Redesigning a minibinder against an ArnR1-like winged helix protein

The target is an ArnR1-like winged helix-turn-helix domain-containing protein from Thermoprotei.

Target sequence: MKKRSRISIIYDILSYIEREGGEVLATRLATATGLAYDRLVKILDELNDKNIVHMIVDERSRRVKITDKGLVLLKRIRDLKDLLKDLGIDIG

Starting binder sequence: DDEVEELIELLELVSDLAEYIEDYKRNDGDKEEYKAAKKILLQVFRKLLYIFDENFFEEFDEELQ

This is the structural model for those sequences.
Amino acid sequence: MKKRSRISIIYDILSYIEREGGEVLATRLATATGLAYDRLVKILDELNDKNIVHMIVDERSRRVKITDKGLVLLKRIRDLKDLLKDLGIDIG
Amino acid sequence: DDEVEELIELLELVSDLAEYIEDYKRNDGDKEEYKAAKKILLQVFRKLLYIFDENFFEEFDEELQ
């Protein structure tokens, strides 16, 4: 399998959270995106630092909520992917 | 000073360029100019991906696992 670009990884993460209603368990997100759990957590920490997501952690669970800024970023990536696809350009 | 806002604006600019090029093709523009514009779009898009790599960073690199 080919490595995903970083923008594609961000898209996969944010689009799944959006589909799940804006908040999801990190374990479900790891399964859905095909990322190892500990790697996903490190990615989510970085997205949280950039205010793209909010991490909600308690004793029993780790949940991820997409922010308003994250939703804008997701929309821009989605629009670009769609336009490039119409031009015959696959961004991976 | 907000890195994410800058990336959002850059994504919008690249999308505008892509839309312009698609409209040019649809309106029977010169095919050589279309091919040249599409090549420039690919170059700009690759710079965008590089900027994502600089801003969304070592933890996204699966070669490091």

All structures here are computer models, and the binding effects are predicted from them rather than measured.

If Glu9→Asp + Glu12→Lys is made in the binder's first helix, the design is predicted to bind the target far better. Position 9 has no lasting contact before or after. Glu12 forms a salt bridge with target Arg76, whereas Lys12 only packs against it. Elsewhere, binder Glu22 no longer lies close to the like-charged target Asp86, which may help, but the contacts do not readily explain so large a gain. This design becomes the incumbent, the best so far and the basis for further edits.

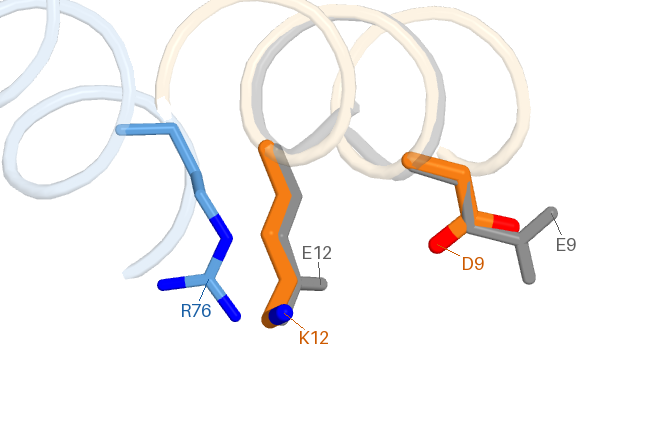
Glu9→Asp + Glu12→Lys near target Arg76, with old side chains in gray, new ones in orange and target residues in blue. Only one of the repeated predictions is pictured each time, with dashes for its possible hydrogen bonds; the text follows the consensus of the predictions, so the two can differ.

Relative to the incumbent, Phe52→Leu + Phe57→Ala is expected to bind far worse. Binder Phe52, in the second helix, packs against target Ile7 and Ile10, and Phe57, in the following loop, makes a backbone hydrogen bond to target Glu46. The edited binder cannot be placed reliably on the target, so neither edit can be singled out. Both are discarded.

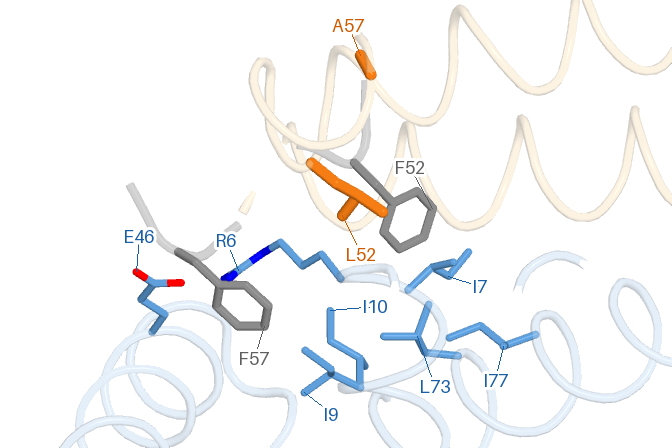
Phe52→Leu + Phe57→Ala, with target residues including Ile7, Ile10 and Glu46.

The next design carries Val4→Ser + Leu48→Phe, and predicted binding worsens. Val4, in the first helix, rests on target Lys50, Ile52 and Lys69. Serine hydrogen-bonds to that Lys69 but gives up Ile52, while binder Ile8 and Leu11 also lose nonpolar contacts. Position 48 only grazes the target with either side chain. A polar bond may be poor compensation for hydrophobic packing here, though the edits are not separated. The incumbent stays.

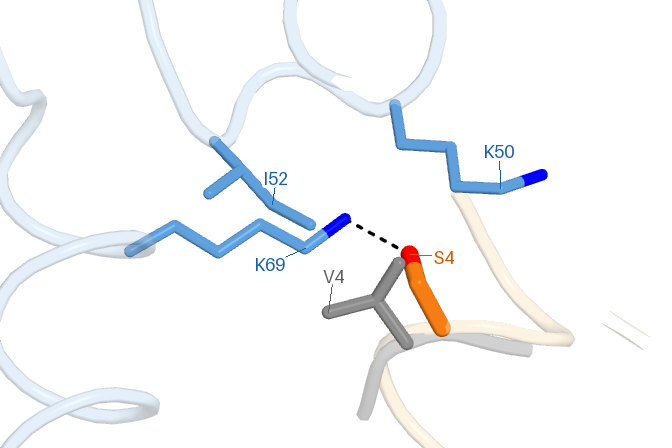
Val4→Ser beside target Lys50, Ile52 and Lys69.

If Phe57→Pro + Phe60→Lys is made in the binder's terminal loop, the models have it binding better. Proline only brushes target Arg6 and Glu46, and Lys60 abandons the phenylalanine's contact with target Ile43. The gains appear elsewhere: binder Phe52 reaches target Ile77, binder Ser15 meets target Leu80, and Glu58 replaces Asp53 as the binder's salt-bridge partner for target Arg6. Proline restricts the backbone and lysine suits solvent, so the pair may settle the loop more favorably. Both edits enter the incumbent.

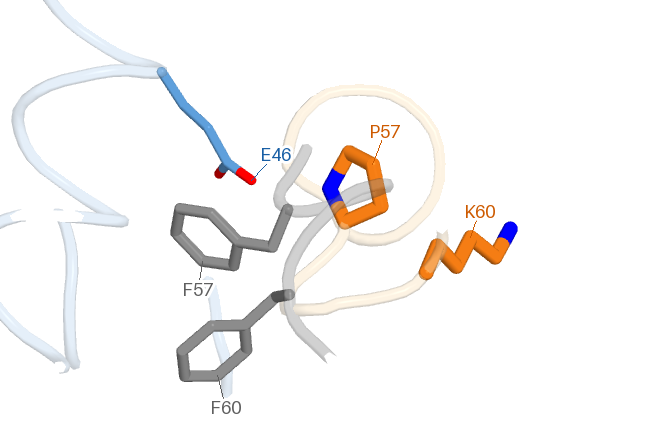
Phe57→Pro + Phe60→Lys near target Glu46, with the old binder laid onto the new pose.

Compared with this incumbent, Phe56→Leu is predicted to bind far worse. Binder Phe56, at the start of the loop, sits among target Arg6, Ile10, Leu47, Lys50 and Ile52. Leucine keeps the backbone hydrogen bond to Arg6 but no longer packs against that residue or Leu47. This lone edit suggests that hydrophobicity is not enough and that the site needs the reach and shape of the phenyl ring. Phe56 stays.

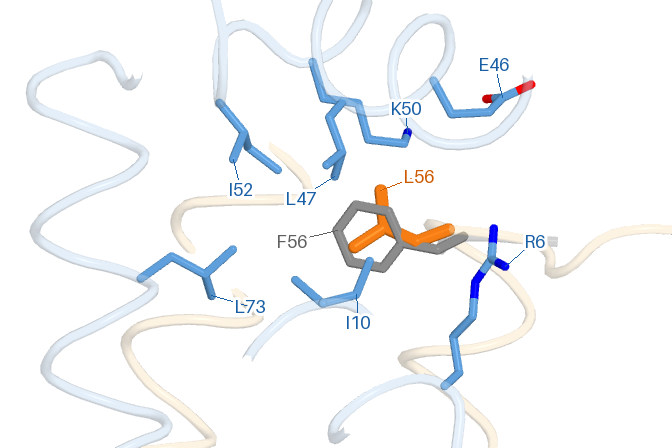
Phe56→Leu among target Arg6, Ile10, Leu47, Lys50 and Ile52.

With Leu49→Tyr + Glu58→Thr, computed binding worsens. In the second helix, Tyr49 keeps leucine's contact with target Ile7, adds target Ser5 and hydrogen-bonds to the backbone of target Ile91, but binder Phe45 loses target Ile89. In the loop, Thr58 exchanges salt bridges to target Arg6 and Arg39 for contacts with target Lys42 and Glu46. The bulkier tyrosine may disturb neighboring packing, although the pair leaves the cause open. Neither edit is kept.

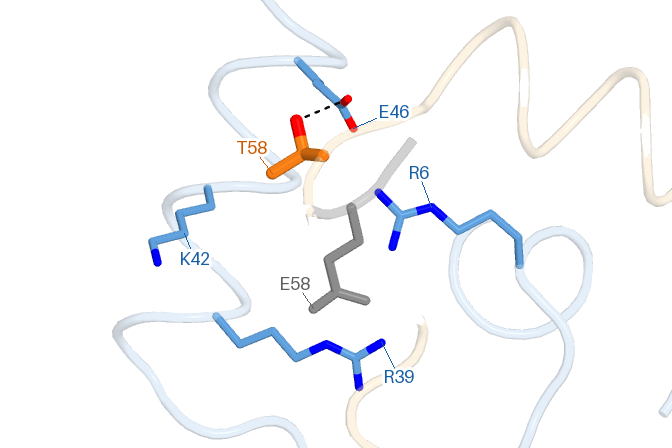
Glu58→Thr near target Arg6, Arg39, Lys42 and Glu46.

If Ile8→Tyr is made, the binder is expected to bind worse. Ile8, in the first helix, packs against target Val72, Leu73 and Arg76. Tyrosine retains the first two and adds hydrogen bonds, including one to the backbone of target Lys69, but binder Val4 loses its hold on target Ile52 and Lys69. The large ring probably displaces its neighbor, so isoleucine remains.

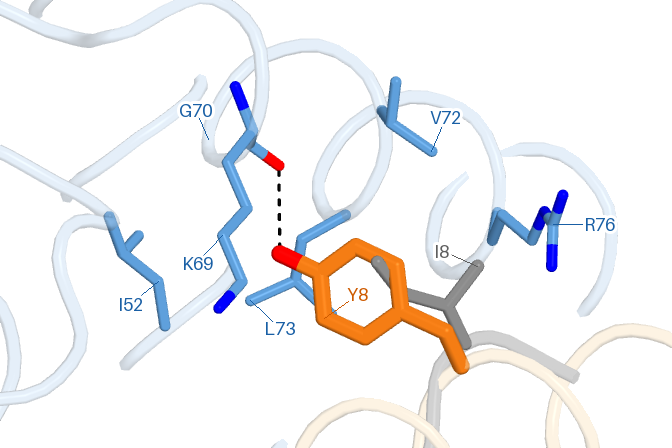
Ile8→Tyr beside target Ile52, Lys69, Val72, Leu73 and Arg76.

Relative to the incumbent, Glu5→Ile + Asp53→Leu is predicted to bind far worse. Binder Glu5 only skims target Lys69, and Asp53, in the second helix, only skims target Arg6, yet the edited design finds no dependable pose. Both edits remove an acid near a basic residue, but such faint contacts do not explain the size of the loss. The pair is dropped.

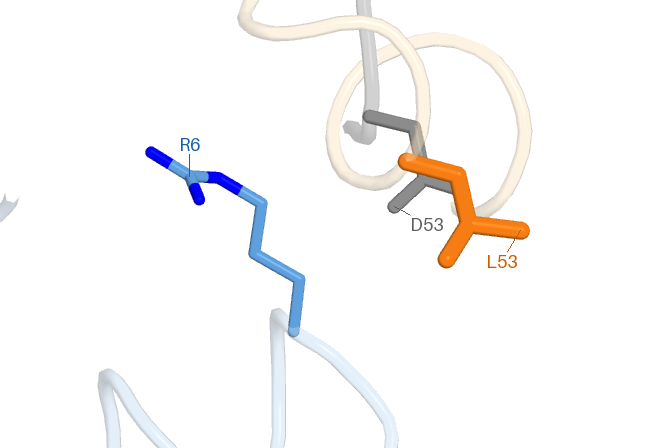
Asp53→Leu near target Arg6.

The next edit is Glu58→Gly, and predicted binding holds about level. Glycine gives up the salt bridges to target Arg6 and Arg39 and hardly meets Arg6 at all. These loop ion pairs seem to contribute little, perhaps because water competes for them. In hindsight, this makes Tyr49 the likelier liability in the design that contained Thr58. The incumbent is unchanged.

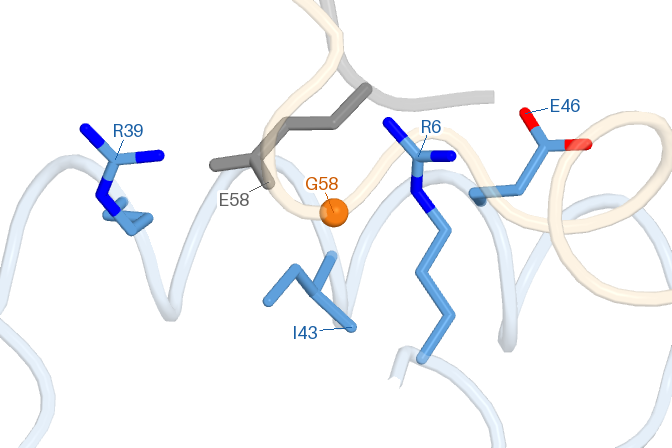
Glu58→Gly near target Arg6, Arg39, Ile43 and Glu46.

If Phe45→Leu + Phe52→Arg is made in the second helix, the modelled binder binds far worse. Phe45 covers target Leu80, Leu84, Ile89 and Ile91, while Phe52 covers target Ile7, Ile10 and Ile77. No convincing complex emerges after the edits. Shrinking one hydrophobic anchor and putting a charge in the other could each be damaging, and both are discarded.

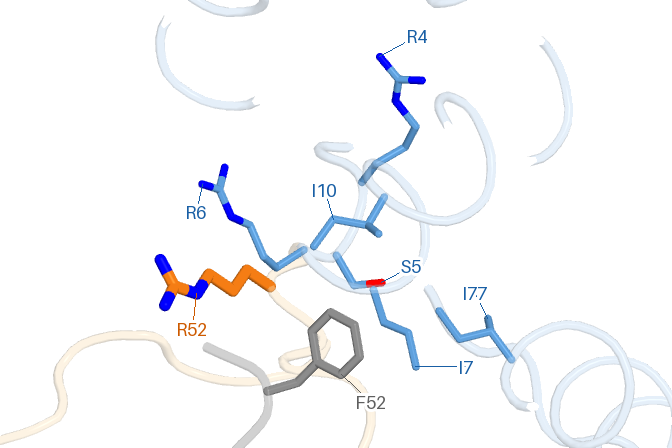
Phe52→Arg near target Arg6, Ile7, Ile10 and Ile77, with the variant laid onto the earlier design's pose.

Against the incumbent, Glu5→Asp + Phe52→Ile is expected to bind about the same. Asp5 turns a glancing contact with target Lys69 into a salt bridge. Ile52 of the binder packs on target Arg6 and Ile7 but loses target Ile10 and Ile77. The effects may offset each other. Position 52 can evidently do without a ring in this setting, so ring loss alone may not explain the earlier result with leucine. The edits are not adopted.

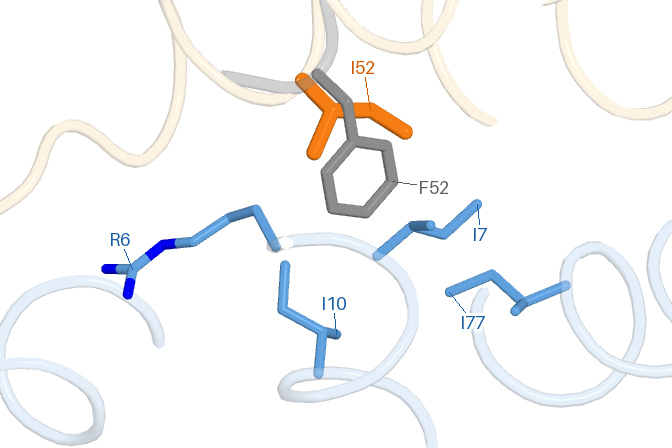
Phe52→Ile beside target Arg6, Ile7, Ile10 and Ile77.

With Glu5→Gln + Glu59→Gln, computed binding holds roughly steady. Neither glutamine makes a lasting contact, so the binder loses its light touch on target Lys69 and the loop's salt bridge to target Lys42. Both charges appear dispensable, but removing them brings no gain and the incumbent stands.

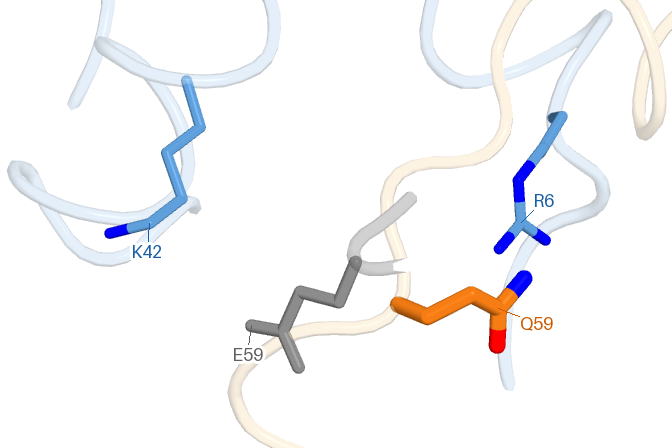
Glu59→Gln near target Arg6 and Lys42.

If Glu58→Lys is made, the binder is predicted to bind about equally well. Lysine loses the salt bridges to target Arg6 and Arg39, and binder Glu62 takes them over. An acid-rich loop can apparently offer a substitute partner, which may be why even a charge reversal is tolerated. Glu58 is retained.

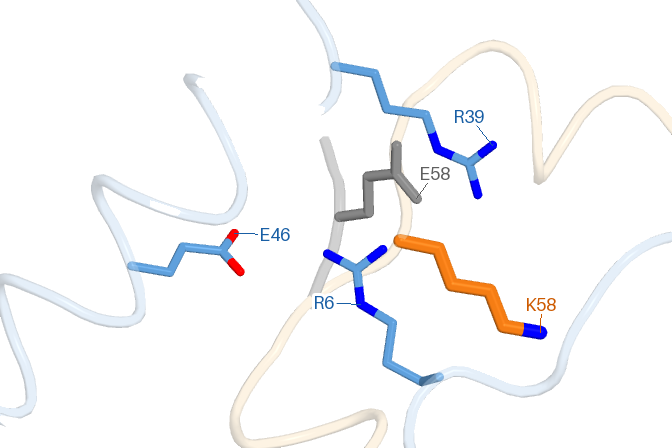
Glu58→Lys near target Arg6, Arg39 and Glu46.

Relative to the incumbent, Leu11→Lys is expected to bind far worse. Leu11, in the first helix, lies against target Arg76 and Ile77, and with lysine there the binder has no reliable placement. The likely cause is a positive charge forced onto a largely nonpolar surface beside an arginine. Leucine stays.

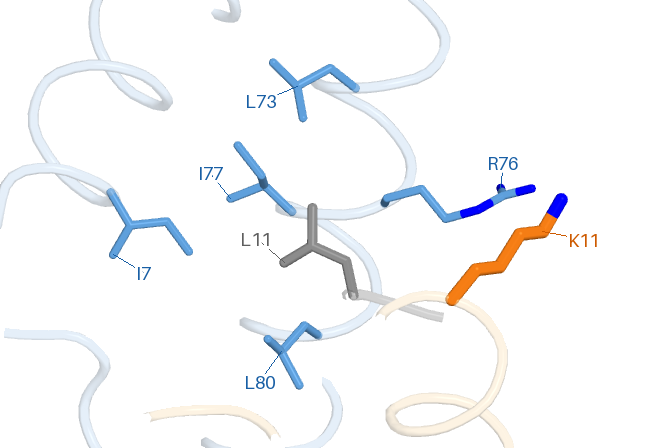
Leu11→Lys near target Leu73, Arg76, Ile77 and Leu80, with the variant laid onto the earlier design's pose.

The next design carries Glu22→Ile, and predicted binding improves. Glu22, in the first helix, touches target Leu87. Isoleucine keeps that contact and adds target Leu83 and Asp86, although binder Ser15 lets go of target Leu80. A branched nonpolar side chain plausibly suits these leucines better and avoids placing an acid beside an aspartate. This design becomes the incumbent.

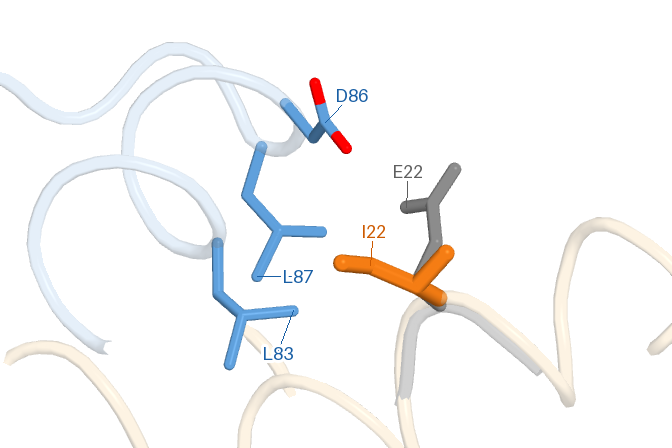
Glu22→Ile beside target Leu83, Asp86 and Leu87.

If Leu64→Asp is made, the binder is predicted to bind about as well as before. This position near the end of the loop has no persistent target contact with either residue, which probably explains its indifference. The edit is not carried forward.

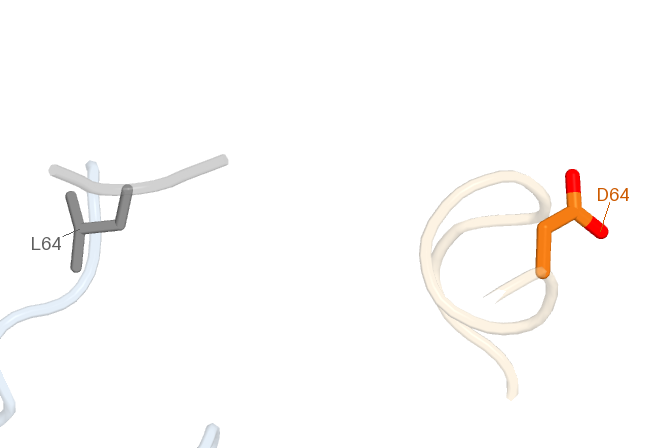
Leu64→Asp, with the old binder laid onto the new pose and no target residue close enough to draw.

Compared with the incumbent, Asn55→Val is expected to bind better. At the end of the second helix, valine preserves the backbone hydrogen bond to target Lys50 and adds packing against it, presumably along the lysine's hydrocarbon stem. Binder Phe56 also reaches target Leu73, and binder Glu59 gains target Arg6 and Ile43. The edit seems to seat the adjoining loop more closely, and it joins the incumbent.

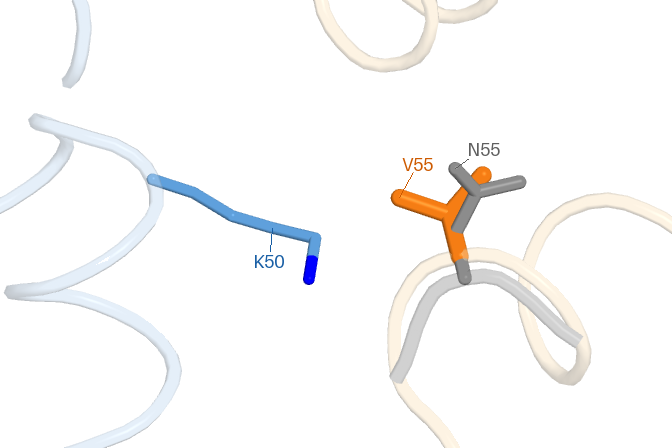
Asn55→Val beside target Lys50.

With Lys12→Gln + Phe56→Trp, predicted binding worsens. Gln12 still packs on target Arg76 and adds a hydrogen bond to it. Trp56 gains packing on target Arg6, Ile10 and Glu46 but loses target Ile52, while binder Val55 loses its hydrogen bond to target Lys50 and binder Glu59 its salt bridge to Arg6. The larger ring may crowd its neighbors, though the glutamine could also contribute. Neither edit is kept.

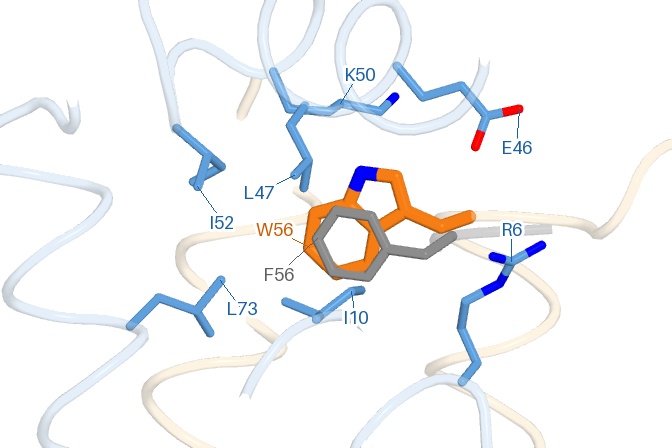
Phe56→Trp among target Arg6, Ile10, Glu46, Leu47, Lys50, Ile52 and Leu73.

The best design overall therefore carries Glu9→Asp + Glu12→Lys + Glu22→Ile + Asn55→Val + Phe57→Pro + Phe60→Lys. It has a confidently modelled interface and is predicted to bind far better than the starting binder.

Final binder sequence: DDEVEELIDLLKLVSDLAEYIIDYKRNDGDKEEYKAAKKILLQVFRKLLYIFDEVFPEEKDEELQ

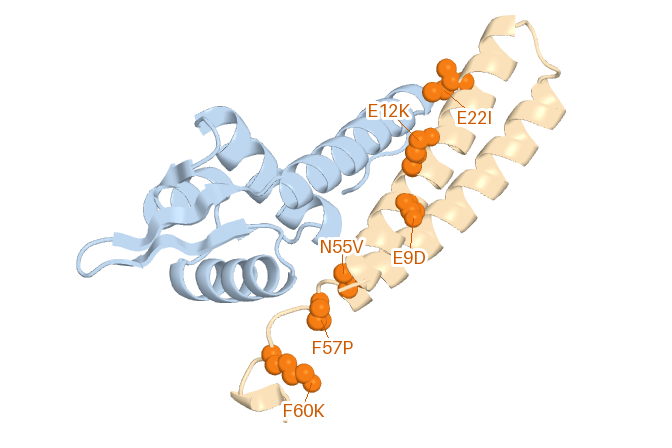
The final complex, with the target in pale blue, the binder in pale orange and side chains that differ from the start as orange spheres.

For this target, the predictions favor well-fitted hydrophobic packing. On the binder's first helix, that means compact nonpolar residues at 4 and 8 against target Ile52, Val72 and Leu73, leucine at 11 against target Ile77, and isoleucine at 22 against target Leu83 and Leu87. On the second helix, the best design keeps Phe45 on the patch around target Leu84, Leu49 and a hydrophobic residue at 52 on target Ile7, and valine at 55 on target Lys50. Phenylalanine is the preferred fit at binder position 56, against target Leu47 and Ile52. The binder pairs Asp9 with Lys12 and Pro57 with Lys60 are each favored as a unit, while positions 58, 59 and 64 appear tolerant.

The predictions argue against putting charge into the hydrophobic contacts, shrinking Phe56, introducing larger rings that displace neighbors, and replacing Glu5 and Asp53 together with nonpolar residues. Extra hydrogen bonds or salt bridges are not expected to be worth the loss of close packing.